# Fitting a Nanobody to a Bacterial SH3b Domain

The target, from an SH3b domain-containing protein of Ruminococcus albus: MANFKRRVLSAAVSLLMFGTAAGTAAGTACVVSQPITASAYTSWGGYNSPTYIKAKSGLNMRTGAGTNYKKITAIPYGTWVTTTRLSDNGWAYVTYKTKKKTYYGWIFLNNAQYAEVYLD

The starting binder, a nanobody: QVQLVESGGGLVQAGGTLKLSCAASGSISSFFTLAWYRQAPGKQRELVASILSYGRIKYADSVKGRFTISKDNAENTLYLRMNSLKPEDTAVYYCKATRVTPDSRTDYWGQGTQVTVSS

In the starting complex, the nanobody's CDR1 loop meets the target's Asp88, Gly90 and Asn111. CDR2 reaches the target's Tyr47 and a hydrophobic patch of Leu109, Val117 and Leu119, while CDR3 lies against its Thr67, Asp88, Asn89 and Phe108. Numbering runs sequentially along each chain and follows no antibody scheme.

All structures here are modeled, and every verdict on binding is a prediction drawn from them, not a measurement. Each variant mutates the nanobody and is compared with the parent sequence, the best design up to that point.

## CDR1 and CDR2

Q: Phe32 packs against the target's Asp88 and Gly90, while Thr106 has no steady partner. Which direction does predicted binding move with phenylalanine 32 to methionine plus threonine 106 to aspartate?

A: Downward, and no reliable pose emerges. Losing a flat ring against the target could be responsible, as could the added negative charge.

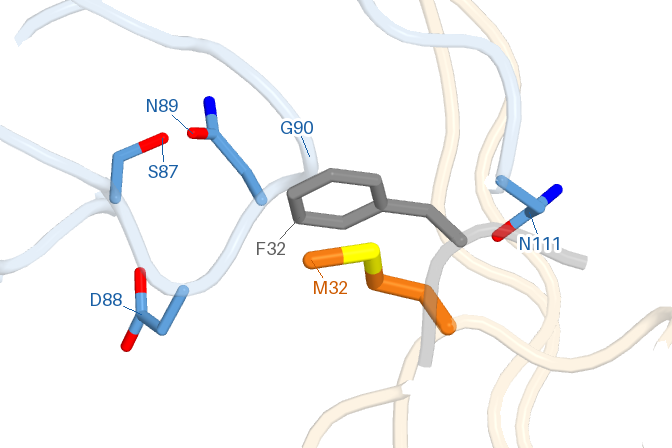
Phenylalanine 32 to methionine near the target's Asp88 and Gly90, with the old side chain gray, the new one orange and target residues blue. Dashes in these pictures mark polar contacts in a single prediction; the text goes by what most predictions agree on, which may be fewer bonds.

Q: Tyr54 rests on the target's Leu109, Val117 and Leu119. How is predicted binding affected by tyrosine 54 to arginine?

A: Negatively, and the docking becomes uncertain. A charged side chain is probably a poor match for this greasy patch.

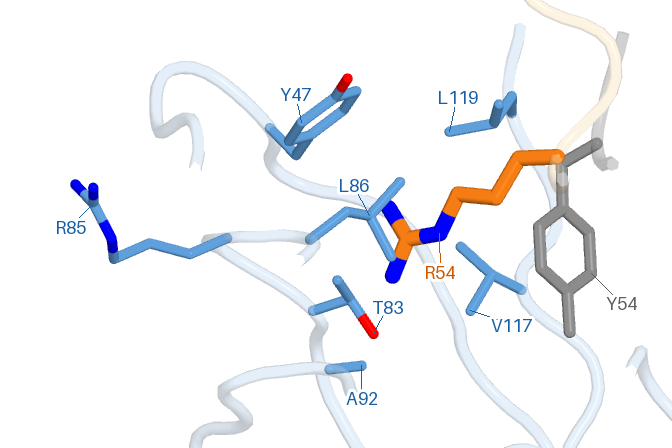
Tyrosine 54 to arginine, laid onto the parent's pose, near the target's Leu86, Val117 and Leu119.

Q: Phe31 only grazes the target's Asn111. What would you expect phenylalanine 31 to serine to do to binding, if anything?

A: Probably weaken it, the model says, and the placement is doubtful. So light a contact hardly explains this; perhaps the ring supports CDR1's shape.

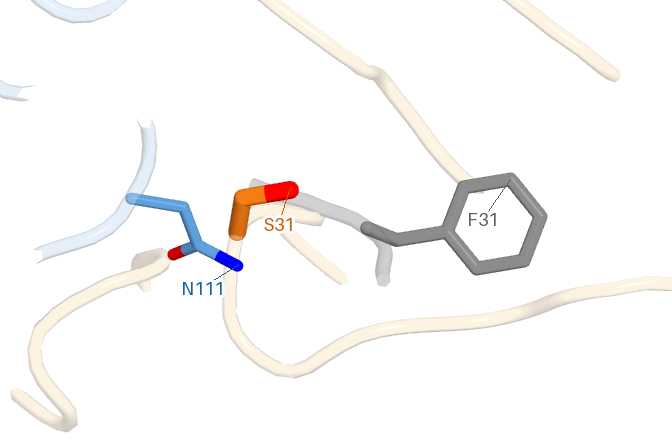
Phenylalanine 31 to serine, laid onto the parent's pose, beside the target's Asn111.

## CDR3 and the other loops

Q: Pro102 sits against the target's Phe108. Does proline 102 to arginine compromise predicted binding?

A: Yes, and no convincing complex forms. Proline both stiffens a loop and offers a nonpolar face to aromatic rings, and either role may matter here.

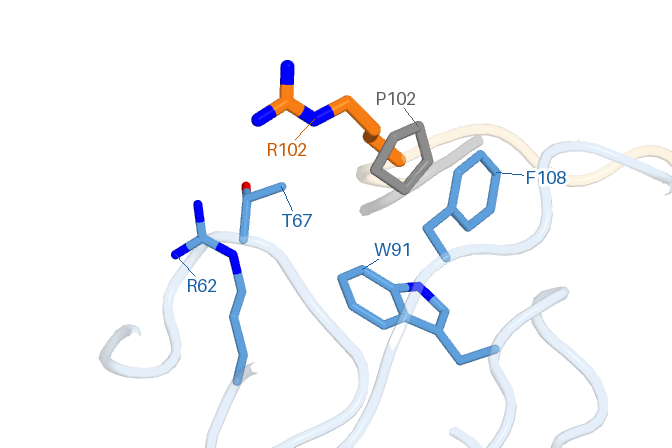
Proline 102 to arginine, laid onto the parent's pose, near the target's Trp91 and Phe108.

Q: Ser53 hydrogen-bonds to the target's Asn111, and Tyr108 makes no consistent contact. Which way does modeled binding go with serine 53 to proline plus tyrosine 108 to tryptophan?

A: Down, with the pose unresolved. Proline may distort CDR2, but its effect cannot be separated from the tryptophan's.

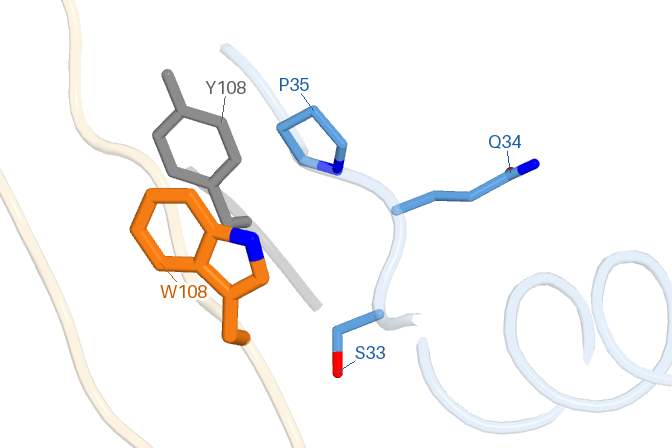
Tyrosine 108 to tryptophan near the target's Ser33, Gln34 and Pro35.

Q: Ser104 has no regular partner on the target. How does predicted binding respond to serine 104 to glycine?

A: Negatively, leaving no trustworthy pose. The contacts offer no explanation, though glycine could make CDR3 too flexible.

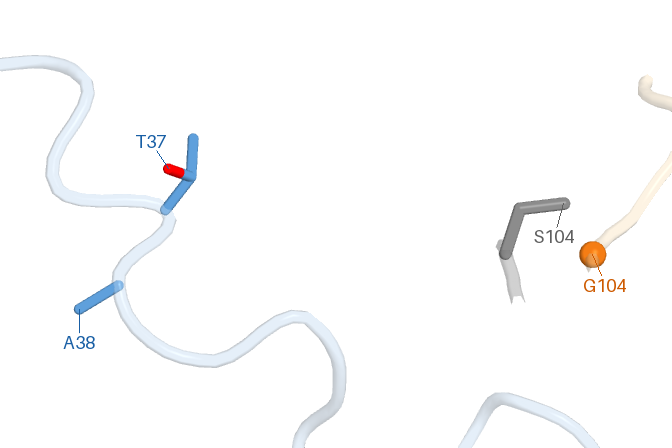
Serine 104 to glycine near the target's Thr37 and Ala38.

Q: Arg105 forms a salt bridge with the target's Asp88. What should we expect from arginine 105 to lysine?

A: Probably nothing: predicted binding is about the same, so the parent sequence stays. In a shifted pose, lysine keeps the bridge and packs against the target's Ile36 and Asn89. Either positive side chain seems to serve.

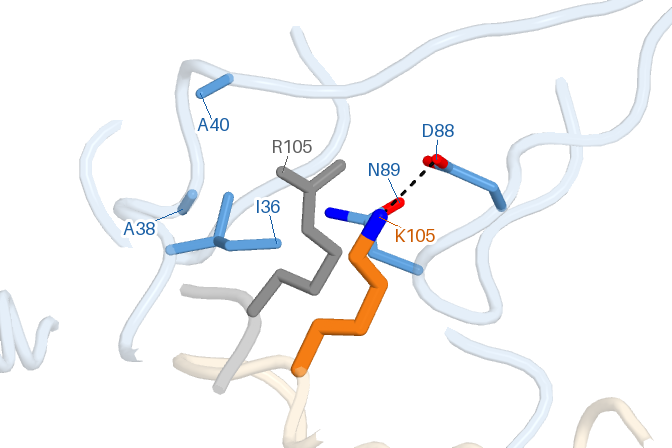
Arginine 105 to lysine among the target's Ile36, Asp88 and Asn89.

Q: Thr106 has no lasting hold on the target. Does threonine 106 to valine compromise modeled binding?

A: No, it is essentially intact, though the mutation is not kept. The pose moves and the similarly sized valine brushes the target's Val32, apparently too lightly to matter.

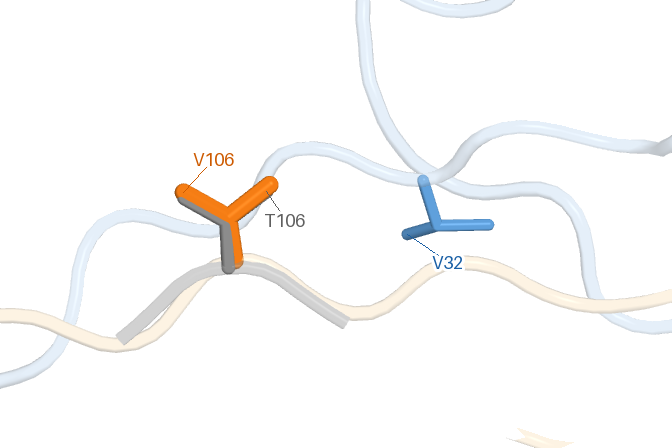
Threonine 106 to valine near the target's Val32, with the old binder laid onto the new pose.

Q: Thr33, in CDR1, also lacks a steady contact. Which direction does predicted binding take with threonine 33 to leucine?

A: Upward, and this becomes the parent sequence. Leucine finds no steady partner either, but the pose shifts: Arg56 now packs against the target's Leu119 and Arg105 hydrogen-bonds to its Gln34, while Ser29 loses a backbone hydrogen bond to its Asn111. The benefit looks indirect, perhaps through how the loops sit.

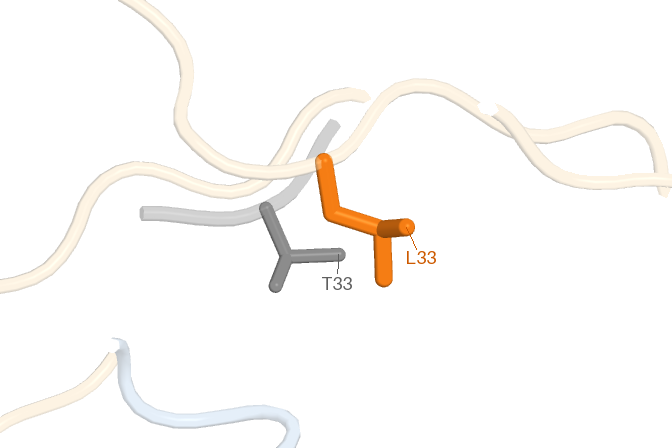
Threonine 33 to leucine, with no target residue close enough to draw.

Q: Val100 nestles against the target's Asn89 and Phe108, and Ser104 now skims its Gln34 and Ile36. How is predicted binding affected by valine 100 to tyrosine plus serine 104 to isoleucine?

A: Very negatively, with no credible docking. Both mutations add bulk, and either could crowd CDR3 off the surface.

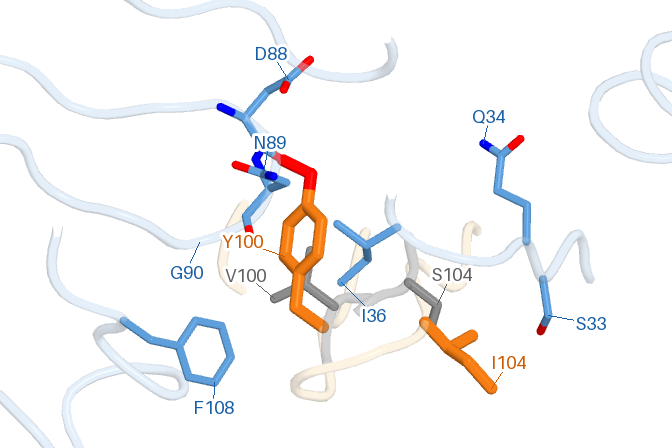
Valine 100 to tyrosine and serine 104 to isoleucine, near the target's Gln34, Ile36, Asn89 and Phe108.

## Around the target's Leu86, Asn111 and Val117

Q: Ser29 now lacks a steady partner, and Tyr54 lies on the target's Leu109 and Ala112. What would you expect from serine 29 to isoleucine plus tyrosine 54 to phenylalanine?

A: Much stronger predicted binding, and both mutations carry forward. The pose shifts, with Ile29 just reaching the target's Asn111 and Phe54 packing against its Leu86, Leu109 and Val117. Phe32, Arg56 and Val100 gain contacts with the target's Asn111, Ser49 and Gly90 respectively, while CDR3 loses hydrogen bonds to its Gln34 and Ile36. Shedding the hydroxyl plausibly suits the hydrophobic patch, but neither mutation can take sole credit.

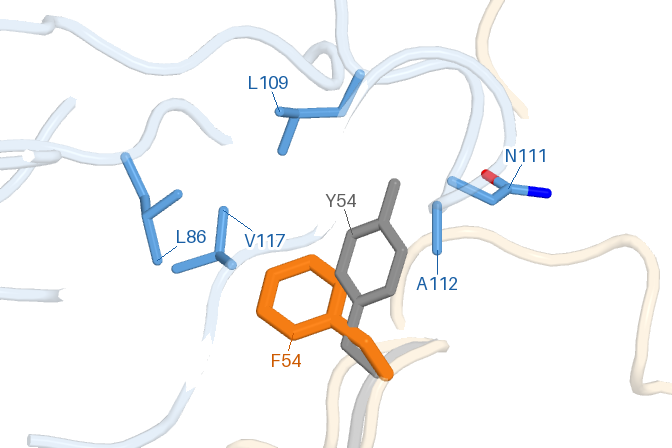
Tyrosine 54 to phenylalanine near the target's Leu86, Leu109 and Val117, with the old binder laid onto the new pose.

Q: Arg56 packs against the target's Tyr47 and Leu119 and hydrogen-bonds to its Ser49 and the backbone of its Tyr118. Does arginine 56 to phenylalanine compromise predicted binding?

A: It doesn't; it strengthens it, and Phe56 joins the parent sequence. The ring touches the target's Tyr47, Leu86, Val117, Tyr118 and Leu119. Broader nonpolar packing seems to outweigh the lost hydrogen bonds.

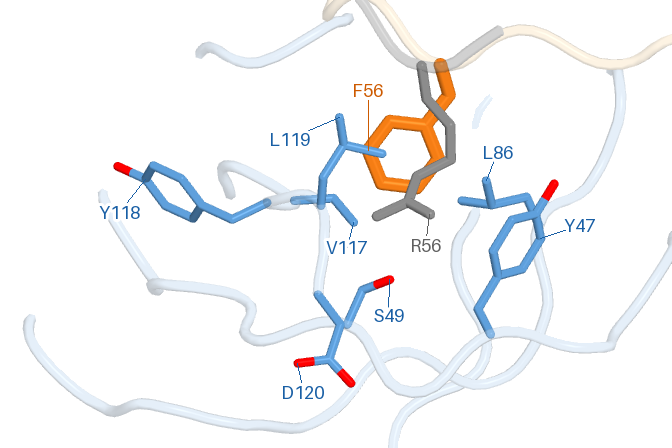
Arginine 56 to phenylalanine among the target's Tyr47, Leu86, Val117, Tyr118 and Leu119.

Q: Ser53 now rests against the target's Asn111. Where does modeled binding go with serine 53 to tyrosine?

A: Nowhere; it stays about flat, and serine is retained. Tyrosine touches the target's Asn111 and Ala112, but neighbors trade contacts: Leu52 gains the target's Leu86 as Phe54 loses it, and Phe56 loses its Tyr118. The gains and losses may simply cancel.

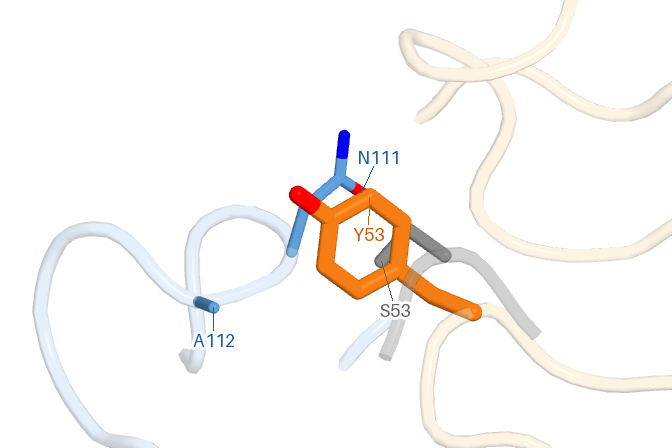
Serine 53 to tyrosine beside the target's Asn111 and Ala112.

## CDR3's backbone contacts

Q: Pro102 packs against the target's Phe108 and makes a backbone hydrogen bond to its Trp91, while Asp107 pairs backbone to backbone with its Ile36. How is predicted binding affected by proline 102 to asparagine plus aspartate 107 to glutamate?

A: It falls sharply, and the model cannot settle on a pose. This echoes the earlier loss of the proline, although the glutamate may contribute.

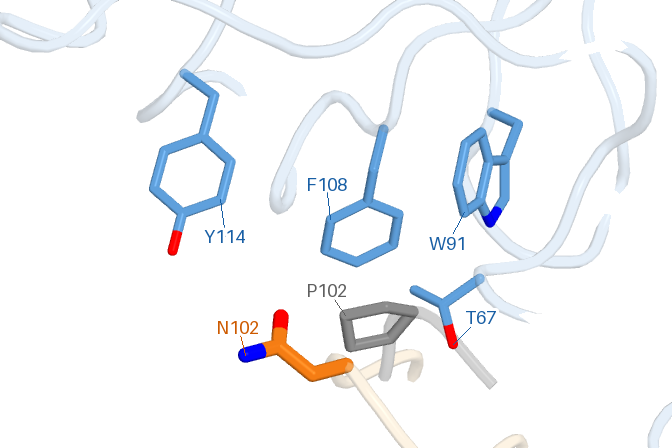
Proline 102 to asparagine, laid onto the parent's pose, near the target's Trp91 and Phe108.

## Around the target's Tyr47 and Trp44

Q: Phe56 contacts the target's Tyr47, Leu86, Val117, Tyr118 and Leu119. What would you expect phenylalanine 56 to tyrosine to do?

A: Probably weaken binding, by the model's account. Of those target partners, only Tyr47 and Leu119 remain. The hydroxyl may keep the ring from settling into the hydrophobic patch.

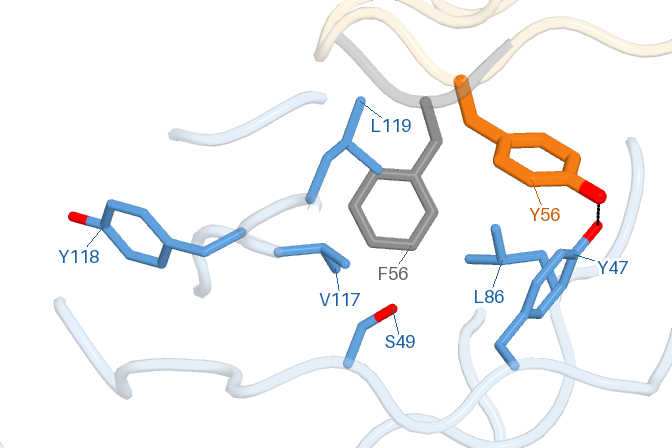
Phenylalanine 56 to tyrosine near the target's Tyr47, Leu86, Val117 and Leu119.

Q: With Phe56 on that same patch, Val100 packs against the target's Asn89, Gly90 and Phe108. Does phenylalanine 56 to tyrosine plus valine 100 to lysine compromise predicted binding?

A: Yes, severely, and no dependable pose remains. Tyr56 alone costs less, which suggests that a long, charged lysine fits poorly in valine's place.

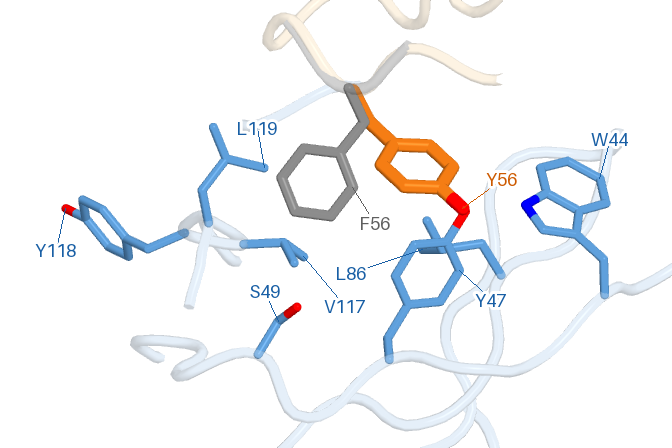
Phenylalanine 56 to tyrosine, with the variant laid onto the parent's pose, near the target's Tyr47, Val117 and Leu119.

Q: Phe56 still spans the target's Tyr47, Leu86 and Val117 through Leu119. Which direction does predicted binding move with phenylalanine 56 to histidine?

A: Downward. Histidine hydrogen-bonds to the target's Tyr47 and packs against that residue and Leu119, which Phe54 now touches too. The smaller, polar ring misses the rest of the patch, and its hydrogen bond apparently cannot compensate.

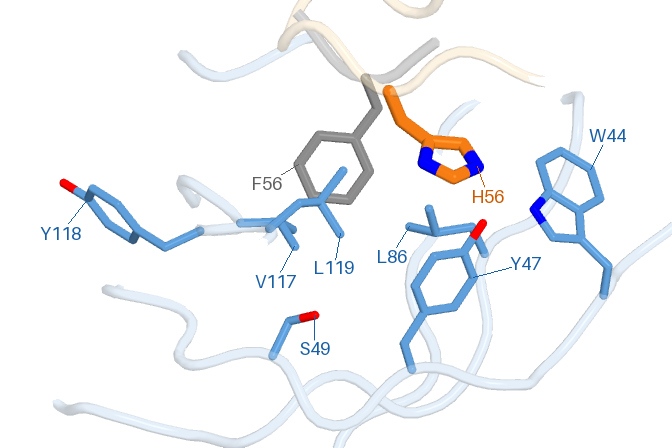
Phenylalanine 56 to histidine near the target's Tyr47, Val117 and Leu119.

Q: Lys58 lies against the target's Trp44. How is modeled binding affected by lysine 58 to arginine?

A: Positively, and the mutation is kept. The partner is unchanged, so the contacts alone don't explain the gain. Arginine's flat, charged tip may stack better on the tryptophan ring.

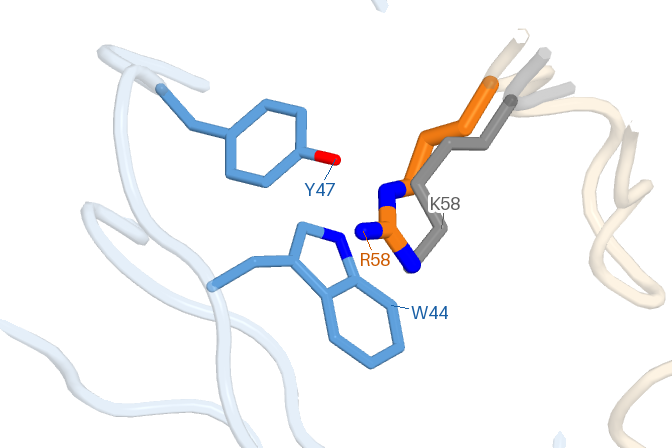
Lysine 58 to arginine beside the target's Trp44 and Tyr47.

## What this target wants

The best design overall: QVQLVESGGGLVQAGGTLKLSCAASGSIISFFLLAWYRQAPGKQRELVASILSFGFIRYADSVKGRFTISKDNAENTLYLRMNSLKPEDTAVYYCKATRVTPDSRTDYWGQGTQVTVSS

It carries Ile29, Leu33, Phe54, Phe56 and Arg58, has a confidently modeled interface, and is predicted to bind far better than the start.

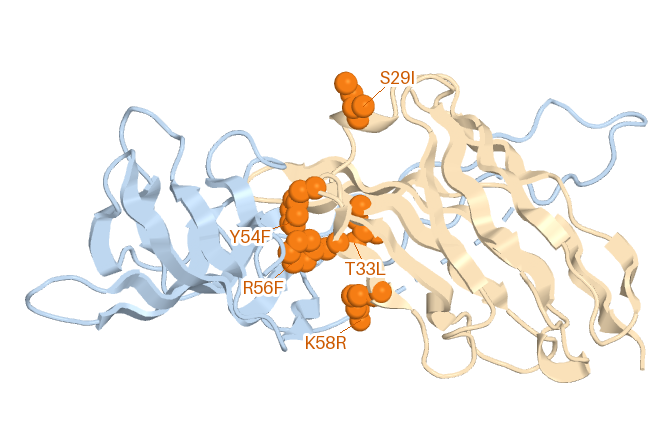
The final complex, with the target pale blue, the binder pale orange and side chains that differ from the start as orange spheres.

The predictions favor nonpolar rings in CDR2: Phe54 against the target's Leu86, Leu109 and Val117, and Phe56 extending that packing to its Tyr47, Tyr118 and Leu119. Nearby, arginine is preferred to lysine at binder position 58, against the target's Trp44.

In CDR3, they favor compact Val100 and Pro102 against the target's Phe108, and a positive charge at 105 for its Asp88. Asp103 and Asp107 add hydrogen bonds to the target's Thr67 and Ile36. In CDR1, they support keeping Phe31, Phe32 and Leu33, the last two of which end up against the target's Asp88. The evidence for Ile29, Phe32, Phe54 and Val100 rests on paired mutations.

The modeled results argue against arginine at binder position 54, more polar side chains at 56, bulk or charge at 100, replacing Pro102, and glycine at 104. Even a residue with little target contact can affect the predicted fit, perhaps by shaping its loop.